Mutating a minibinder against a Fusobacterium HEAT repeat protein

The target was a HEAT repeat protein from Fusobacterium, or possibly one domain of it. The site lay mostly on its helices, where leucines, tyrosines and other nonpolar side chains sat beside a lysine-rich stretch at the amino terminus.

The target sequence was: MKKKHSPKLINCVYDLAVMELDYMKEDEFFNIARKCTYALGYTNTPKAKEKLELLAKNENELIREYAIKQLNRHDFTDKDVEEQD

The starting design, a helical minibinder of 74 residues, was: SEEELNEKYKELAEIFIELLRESGIDVSSVEKFDFSGGISIEEFLEILIKLADIVSEHPEVRENWNMLLILVHP

This is the structural model for those sequences.
């Protein structure tokens, strides 16, 4: 199966996961971060794994927990889009 | 800030629509959305709903669309 996973989307989802959203209720912010880790896990590529590994070192304990859970749930064997052109 | 979040949702929508264009897919039905000033999560969901019809006809973009759908799914 040939899957195409956009590196721009992966980067943007990571940016959302680490965004400082101090105006939001804490539960709403962590819900967004949790969904971002799920989306990166779903992507299942080495680039998404790299982003999850960064999140696993995040200063926030819950974000670390979300990221580690996704790292344990996926094998990250799907192929990233690497352009020859 | 809320403005930064709305800009990020706008960026996600724009990246996906660009992926559709690069794949040769007609996106005229969604190009009329005004993205000035970012978009709310509710507006992002509305765009994804309209994109669902397009995605149903073009399974090659389904994986990228599912990434976005996860962000709005309860």
């Amino acid at each position: 199966m040939k899957k195409k996973h956009s590196p721009k989307l992966i980067n943007c989802v990571y940016d959302l996961a680490v965004m400082e959203l101090d105006y939001m209720k804490e539960d709403e912010f962590f819900n967004i971060a949790r969904k971002c880790t799920y989306a990166l896990g779903y992507t299942n590529t080495p680039k998404a794994k790299e982003k999850l590994e960064l999140l696993a070192k995040n200063e926030n304990e819950l974000i670390r927990e979300y990221a580690i859970k996704q790292l344990n749930r996926h094998d990250f064997t799907d192929k990233d889009v690497e352009e020859q052109d | 800030s809320e403005e930064e979040l709305n800009e990020k949702y706008k960026e996600l929508a724009e990246i996906f629509i660009e992926l559709l264009r690069e794949s040769g897919i007609d996106v005229s039905s969604v190009e009329k959305f005004d993205f000035s000033g970012g978009i709310s999560i509710e507006e992002f969901l509305e765009i994804l709903i309209k994109l669902a019809d397009i995605v149903s006809e073009h399974p090659e973009v389904r994986e990228n669309w599912n990434m976005l759908l996860i962000l709005v799914h309860p």

Every structure and outcome here was computed, so each verdict came from a prediction of the interface and none from an assay.

At the start, the binder's first helix lay along the target from Ser6 to Met24, while its third helix reached target residues including Leu9, Lys35, Ala39 and Tyr42. Each variant was made from the best design up to that point, which I will call the parent sequence, and all mutations were in the binder.

The predicted effect of Y9F+H73R was stronger binding. In the binder's first helix, Tyr9 had only grazed target Leu16 and Ile32, whereas Phe9 rested against Leu16. Removing the hydroxyl may have suited that nonpolar patch. Near the binder's end, Arg73 kept the hydrogen bond that His73 had made to target Lys35, which used the backbone and so needed no particular side chain. Binder Leu5 and Leu68 also gained contacts with target Ile32 and Leu9, respectively. Neither mutation was tested alone, and both were carried forward.

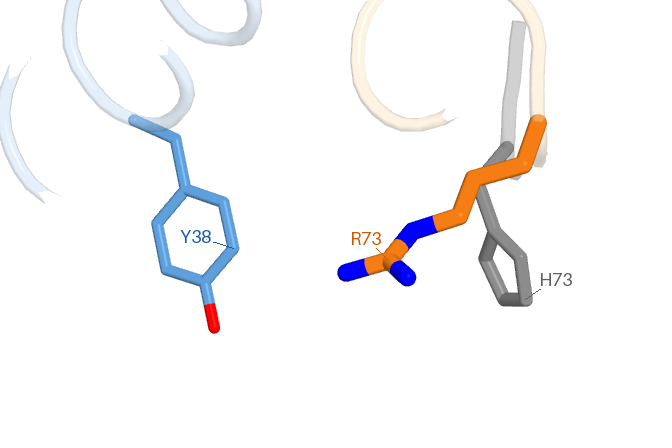
H73R is shown near target Tyr38, with the old side chain in gray, the new one in orange and the target in blue. Each close-up shows one of several predicted models, with close polar atoms joined by dashes; a bond that most other predictions lack is treated as absent in the text.

All told, the L5Q+E11S variant was predicted to bind the target more weakly. Both positions lay in the first helix. Leu5 had leaned on target Ile32, but the polar Gln5 hydrogen-bonded to the backbone of target Glu20 and met Tyr23. Ser11 lost the faint contact of Glu11 with target Cys12. The binder shifted, and although new contacts formed, its Lys8 and Phe9 both left target Leu16. Those gains apparently did not repay the lost packing, and the parent sequence stayed.

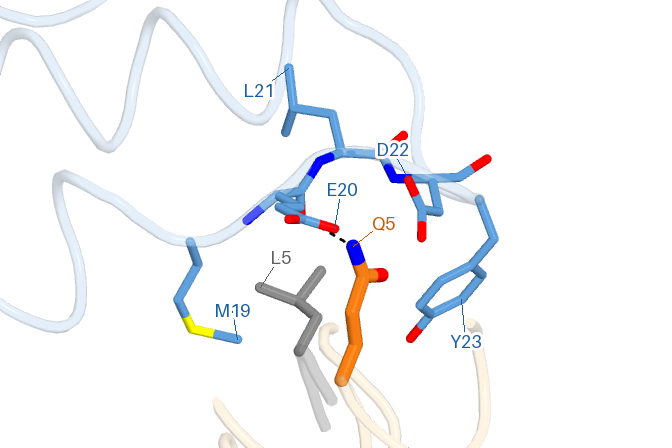
L5Q is shown beside target Met19 through Tyr23, with the old binder laid onto the new pose.

Introduced into this binder, M67L was a predicted setback for binding. From the third helix, Met67 had touched target Leu9, Ala39, Tyr42 and Thr43. Leucine kept all but Thr43, yet binder Phe9, Leu68 and Leu71 lost their respective contacts with target Leu16, Leu9 and Val13. A shorter, branched side chain may have filled this space less well and unsettled the packing around it. The mutation was dropped.

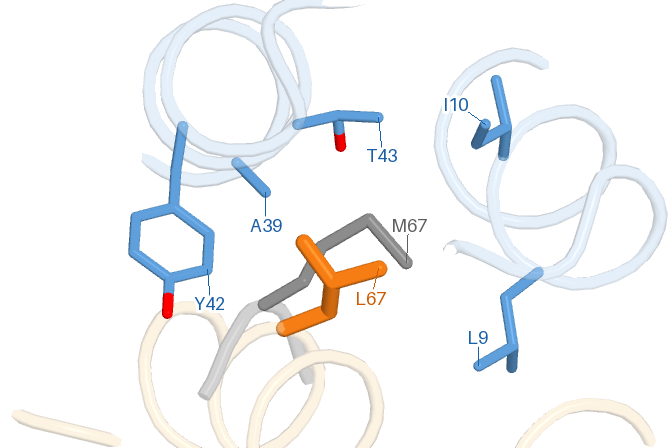
M67L is shown among target Leu9, Ile10, Ala39, Tyr42 and Thr43.

The expected effect of L19I+I41S was much weaker binding. Leu19, in the first helix, had reached target Lys3, Ser6 and Leu9, while Ile19 reached only Ser6. Binder Asn64 also lost its hydrogen bond to the backbone of target Ser6, and binder Met67 left target Tyr42. Position 41, in the second helix, had no lasting target contact before or after, though serine there might have loosened the binder's own core. Either mutation could have been responsible, and neither was kept.

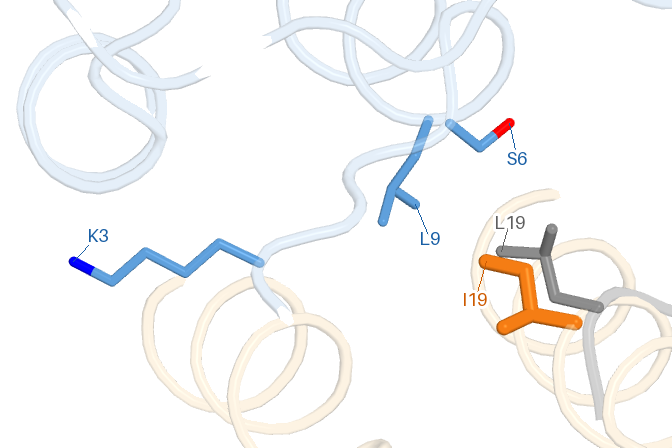
L19I is shown with target Lys3, Ser6 and Leu9.

Overall, the K8L variant bound more weakly in the prediction. Lys8, in the first helix, had lain across target Cys12, Asp15, Leu16 and Met19 and formed a salt bridge with Asp15. Lysine can do both jobs because its charge sits at the end of a hydrocarbon chain. Leucine preserved much of the packing but lost Cys12 and the salt bridge, which suggested that reach and charge mattered here. Lys8 stayed.

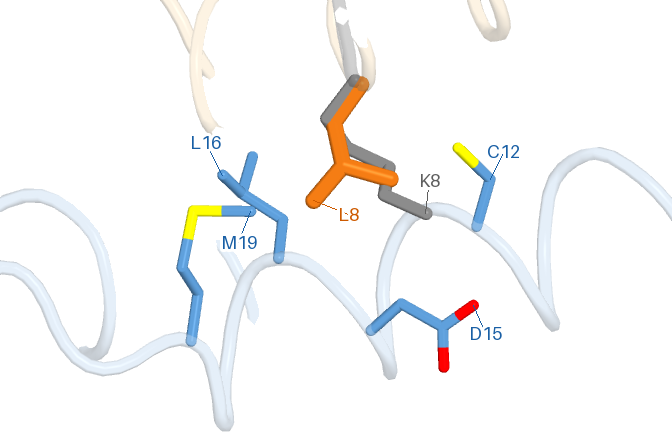
K8L is shown against target Cys12, Asp15, Leu16 and Met19.

In this binder, L12F was a large setback for predicted binding. Leu12 had sat against target Cys12 from the first helix. With phenylalanine, the binder could not be placed on the target with confidence, so there were no new contacts to interpret. The ring may have been too bulky for the space between the helices, and the parent sequence kept its leucine.

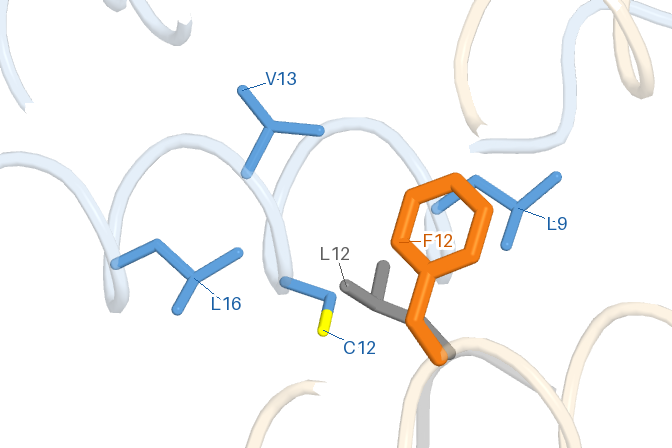
L12F is shown with target Leu9, Cys12, Val13 and Leu16.

The modelled effect of E63D+N64L was that binding got stronger. In the third helix, Glu63 had touched target His5 and hydrogen-bonded to Tyr42. The shorter Asp63 kept that bond and formed a salt bridge with target Lys3. Asn64 had hydrogen-bonded to the backbone of target Lys4 and Ser6, and Leu64 gave up those bonds to rest against Lys4. Nearby, binder Glu60 gained a hydrogen bond from its backbone to that of target Lys4. An acid beside a nonpolar residue plausibly suited lysines, with their charged tips and greasy stems, although the credit could not be divided. Both mutations joined the parent sequence.

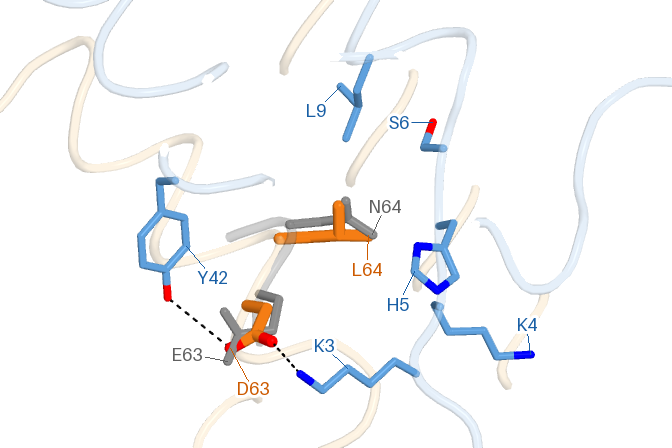
E63D+N64L is shown with target Lys3 through Ser6, Leu9 and Tyr42.

All told, the E11Y variant was computed to bind far more weakly. Glu11, in the first helix, had only brushed target Cys12, yet tyrosine left the complex without a reliable arrangement. So faint a contact did not explain so large a loss. The mutation was set aside.

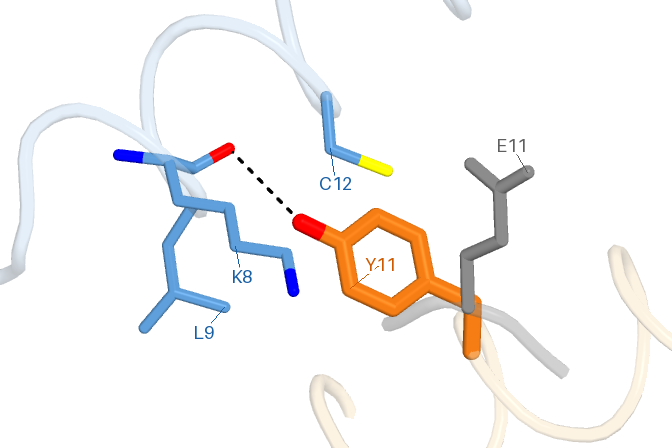
E11Y is shown near target Lys8, Leu9 and Cys12.

Introduced together, K8F+L19M was a severe setback for modelled binding. Binder Lys8 had held its salt bridge with target Asp15, and binder Leu19 by now touched target Lys4. The variant had no trustworthy placement. Phenylalanine could not supply the charge, which fitted the result of K8L, but Met19 in the binder may also have contributed. The parent sequence was unchanged.

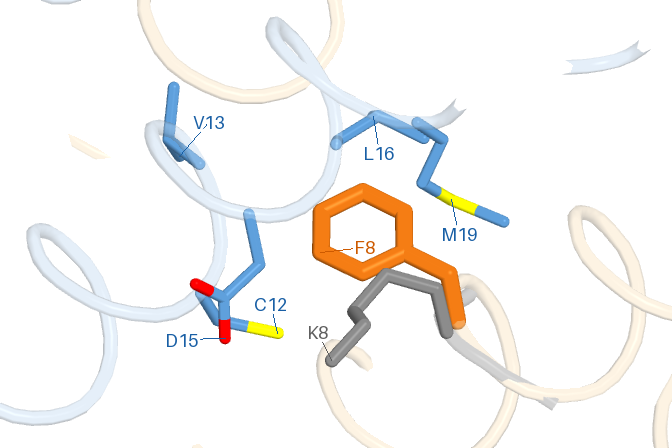
K8F is shown with target Cys12, Val13, Asp15, Leu16 and Met19, with the variant laid onto the earlier design's pose.

The predicted effect of L5F+E60I was weaker binding. Leu5 had contacted target Leu21, Met24 and Ile32, while Phe5 spread across Leu16, Met19, Glu20, Tyr23 and Ile32. In the loop before the third helix, Ile60 preserved the backbone hydrogen bond with target Lys4 and added contact with Lys3, although binder Pro59 left target Met1. The contacts gave no clear reason for the decline, and they showed that touching more of the target need not help. Neither mutation was kept.

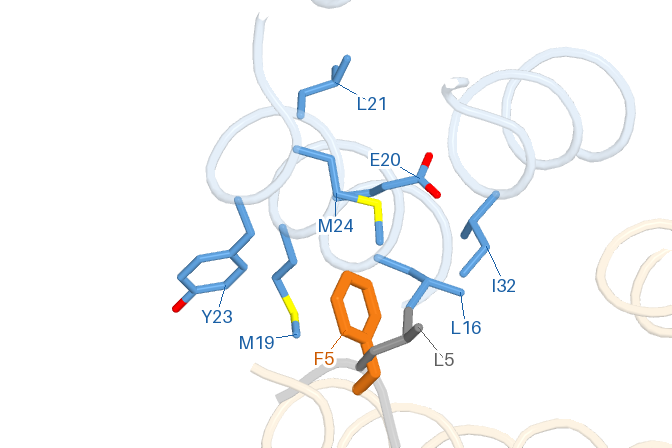
L5F is shown among target Leu16, Met19, Glu20, Leu21, Tyr23, Met24 and Ile32.

On the whole, the S1Y variant was expected to bind much more weakly. Ser1, at the binder's very tip, had made only glancing contact with target Glu20, Leu21 and Tyr23. With tyrosine there, the binder's position became uncertain. The original contacts offered little explanation, and serine stayed.

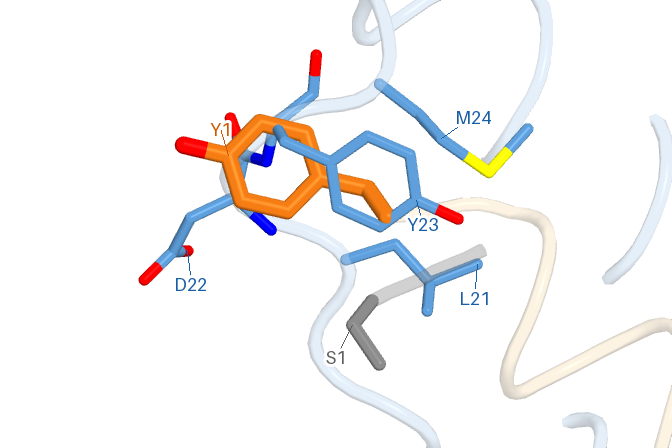
S1Y is shown beside target Leu21 through Met24, with the variant laid onto the earlier design's pose.

Placed in this binder, L5I was a setback for predicted binding. Where Leu5 had nestled against target Leu21, Met24 and Ile32, Ile5 only skimmed Leu16 and Ile32. Binder Ile41 picked up target Ile32, but binder Glu2 lost target Tyr23. Isoleucine matches leucine in size and branches closer to the backbone, so shape appeared to matter here as well as hydrophobicity. Leu5 remained, as it had after the variants carrying glutamine and phenylalanine.

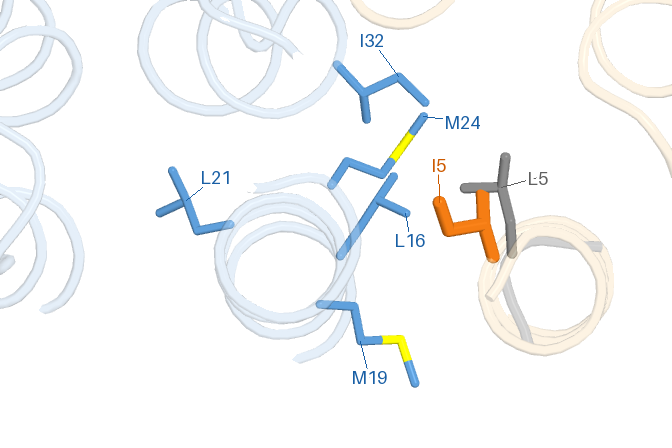
L5I is shown with target Leu16, Met19, Leu21, Met24 and Ile32.

The predicted effect of M67Y was stronger binding. In the parent sequence of that moment, Met67 touched target Val13, Ala39 and Tyr42. Tyr67 kept these and added Lys4 and Leu9, spanning from the target's amino terminus to the helix bearing Tyr42. Other contacts rearranged, with binder Leu5 moving from target Ile32 to Met19 and Glu20, and binder Glu11 settling against target Cys12. Taken with M67L, this suggested a space that a long aromatic side chain filled better than methionine, and a short branched one less well. Tyr67 was carried forward.

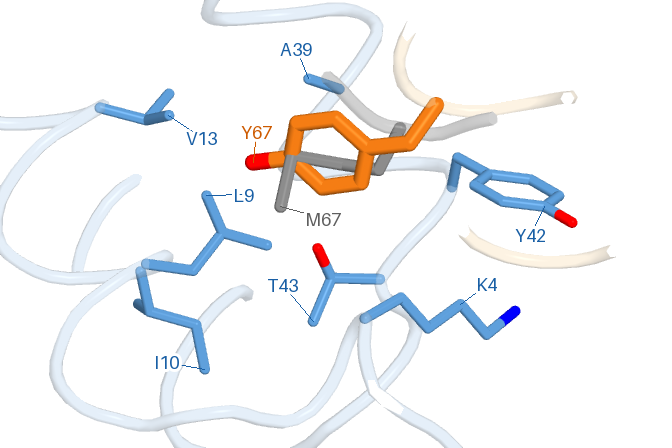
M67Y is shown among target Lys4, Leu9, Ile10, Val13, Ala39, Tyr42 and Thr43.

All told, the D63E+L64N variant was predicted to bind far more weakly. It restored the starting residues at both positions. Asp63 by now lay against target Lys2 and Lys4 and hydrogen-bonded to the backbone of Lys3 and Lys4, whereas Glu63 scarcely reached Met1 and Lys3. Asn64 exchanged the contact of Leu64 with target Lys3 for contact with Lys4 and a hydrogen bond to its backbone, and binder Tyr67 lost Lys4. Since the charge was unchanged, fit to the target's amino terminus seemed the likelier cause. The pair had again moved together, so neither could be singled out, and Asp63 and Leu64 stayed.

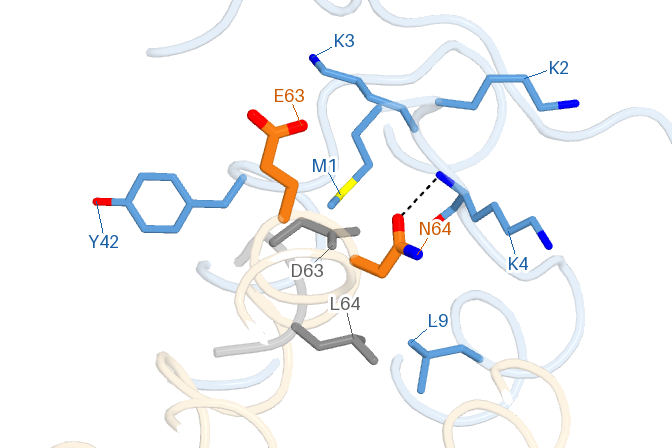
D63E+L64N is shown with target Met1 through Lys4, Leu9 and Tyr42.

Introduced into this binder, K8L+E18N was a major predicted setback for binding. In the first helix, Lys8 had still been paired with target Asp15, while Glu18 had lightly touched the target's own Lys8. No dependable complex emerged. Losing the salt bridge probably hurt again, but the larger drop could have reflected either Asn18 or the changed parent sequence. Both mutations were discarded.

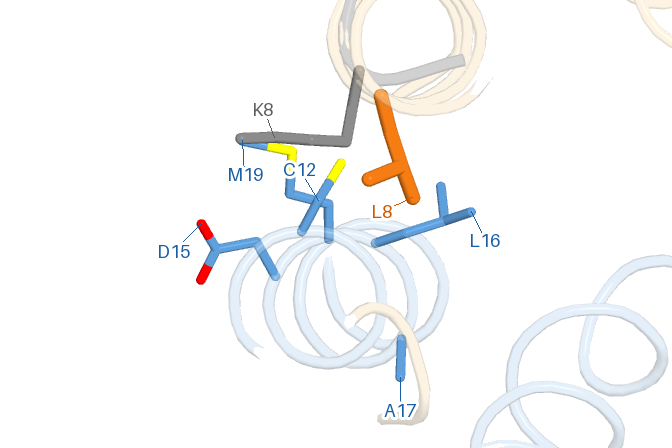
K8L is shown with target Cys12, Asp15, Leu16, Ala17 and Met19, with the variant laid onto the earlier design's pose.

The computed effect of E11R+L19Y was much weaker binding. Binder Glu11 had rested on target Cys12 and binder Leu19 on target Ser6, and the variant could not be positioned reliably. Arginine reversed a charge near the target's Lys8, and tyrosine added bulk near its amino terminus. Repulsion or crowding was therefore possible, though neither was demonstrated, and the parent sequence stood.

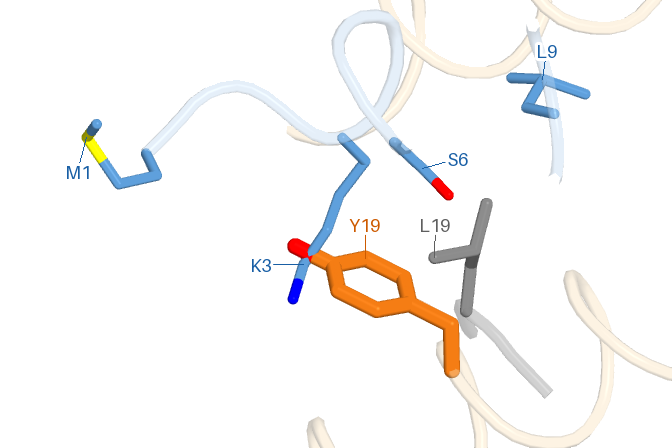
L19Y is shown with target Met1, Lys3, Ser6 and Leu9, with the variant laid onto the earlier design's pose.

Overall, the F16W+L19V variant was modelled as binding far more weakly. From the first helix, Phe16 had contacted target Leu9, with Leu19 beside it on target Ser6. The prediction gave no clear placement for the variant. Tryptophan may have crowded the interface, or valine may have fallen short of it. Neither mutation was retained.

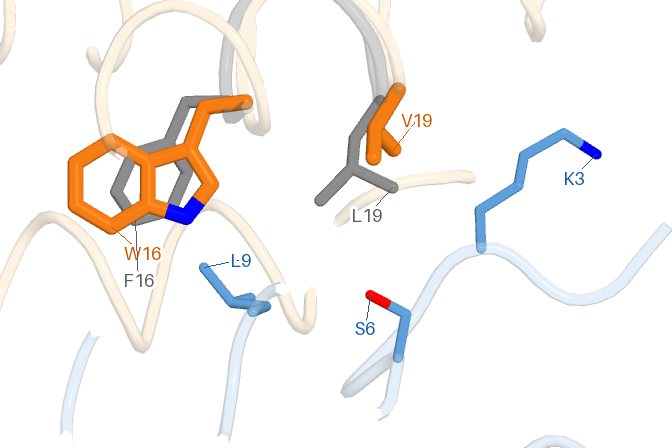
F16W+L19V is shown with target Lys3, Ser6 and Leu9.

The best design overall was the one produced by M67Y, and its full set of mutations was Y9F+E63D+N64L+M67Y+H73R. It was predicted to bind far better than the starting design, with a confidently modelled interface.

Its sequence was: SEEELNEKFKELAEIFIELLRESGIDVSSVEKFDFSGGISIEEFLEILIKLADIVSEHPEVRDLWNYLLILVRP

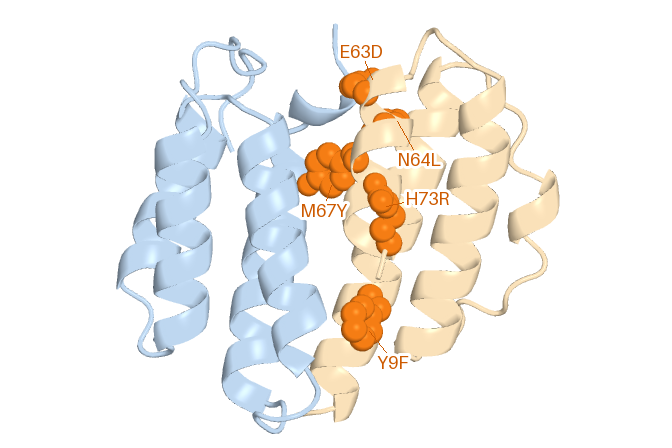
The whole final complex is shown with the target in pale blue, the binder in pale orange and the side chains that differ from the start as orange spheres.

So what did this target want from a binder? Along the first helix, the predictions favored a closely fitted nonpolar face, with binder Leu5, Phe9, Leu12, Ile15, Phe16 and Leu19 covering the target from Ser6 to Glu20. Within that face they favored lysine at position 8, whose stem added packing and whose charge met target Asp15.

On the third helix, they favored a large aromatic side chain, tyrosine, at position 67, among target Leu9, Val13, Ala39 and Tyr42. They also favored a short acid at 63 paired with leucine at 64, facing the target's amino-terminal lysines. Binder Asn66 and Ile70 held target Tyr42, and the backbones of binder Leu71 and Arg73 bonded to target Lys35, though the separate worth of those contacts was never tested.

The predictions argued against removing the charge at binder position 8, putting aromatic rings at 1, 11 or 12, and assuming that isoleucine at 5 or leucine at 67 would be a harmless swap. Every variant that replaced Leu19 also fared much worse, although each carried a second mutation. In general, the predictions favored side chains of fitting length and shape over those that were merely larger or more hydrophobic.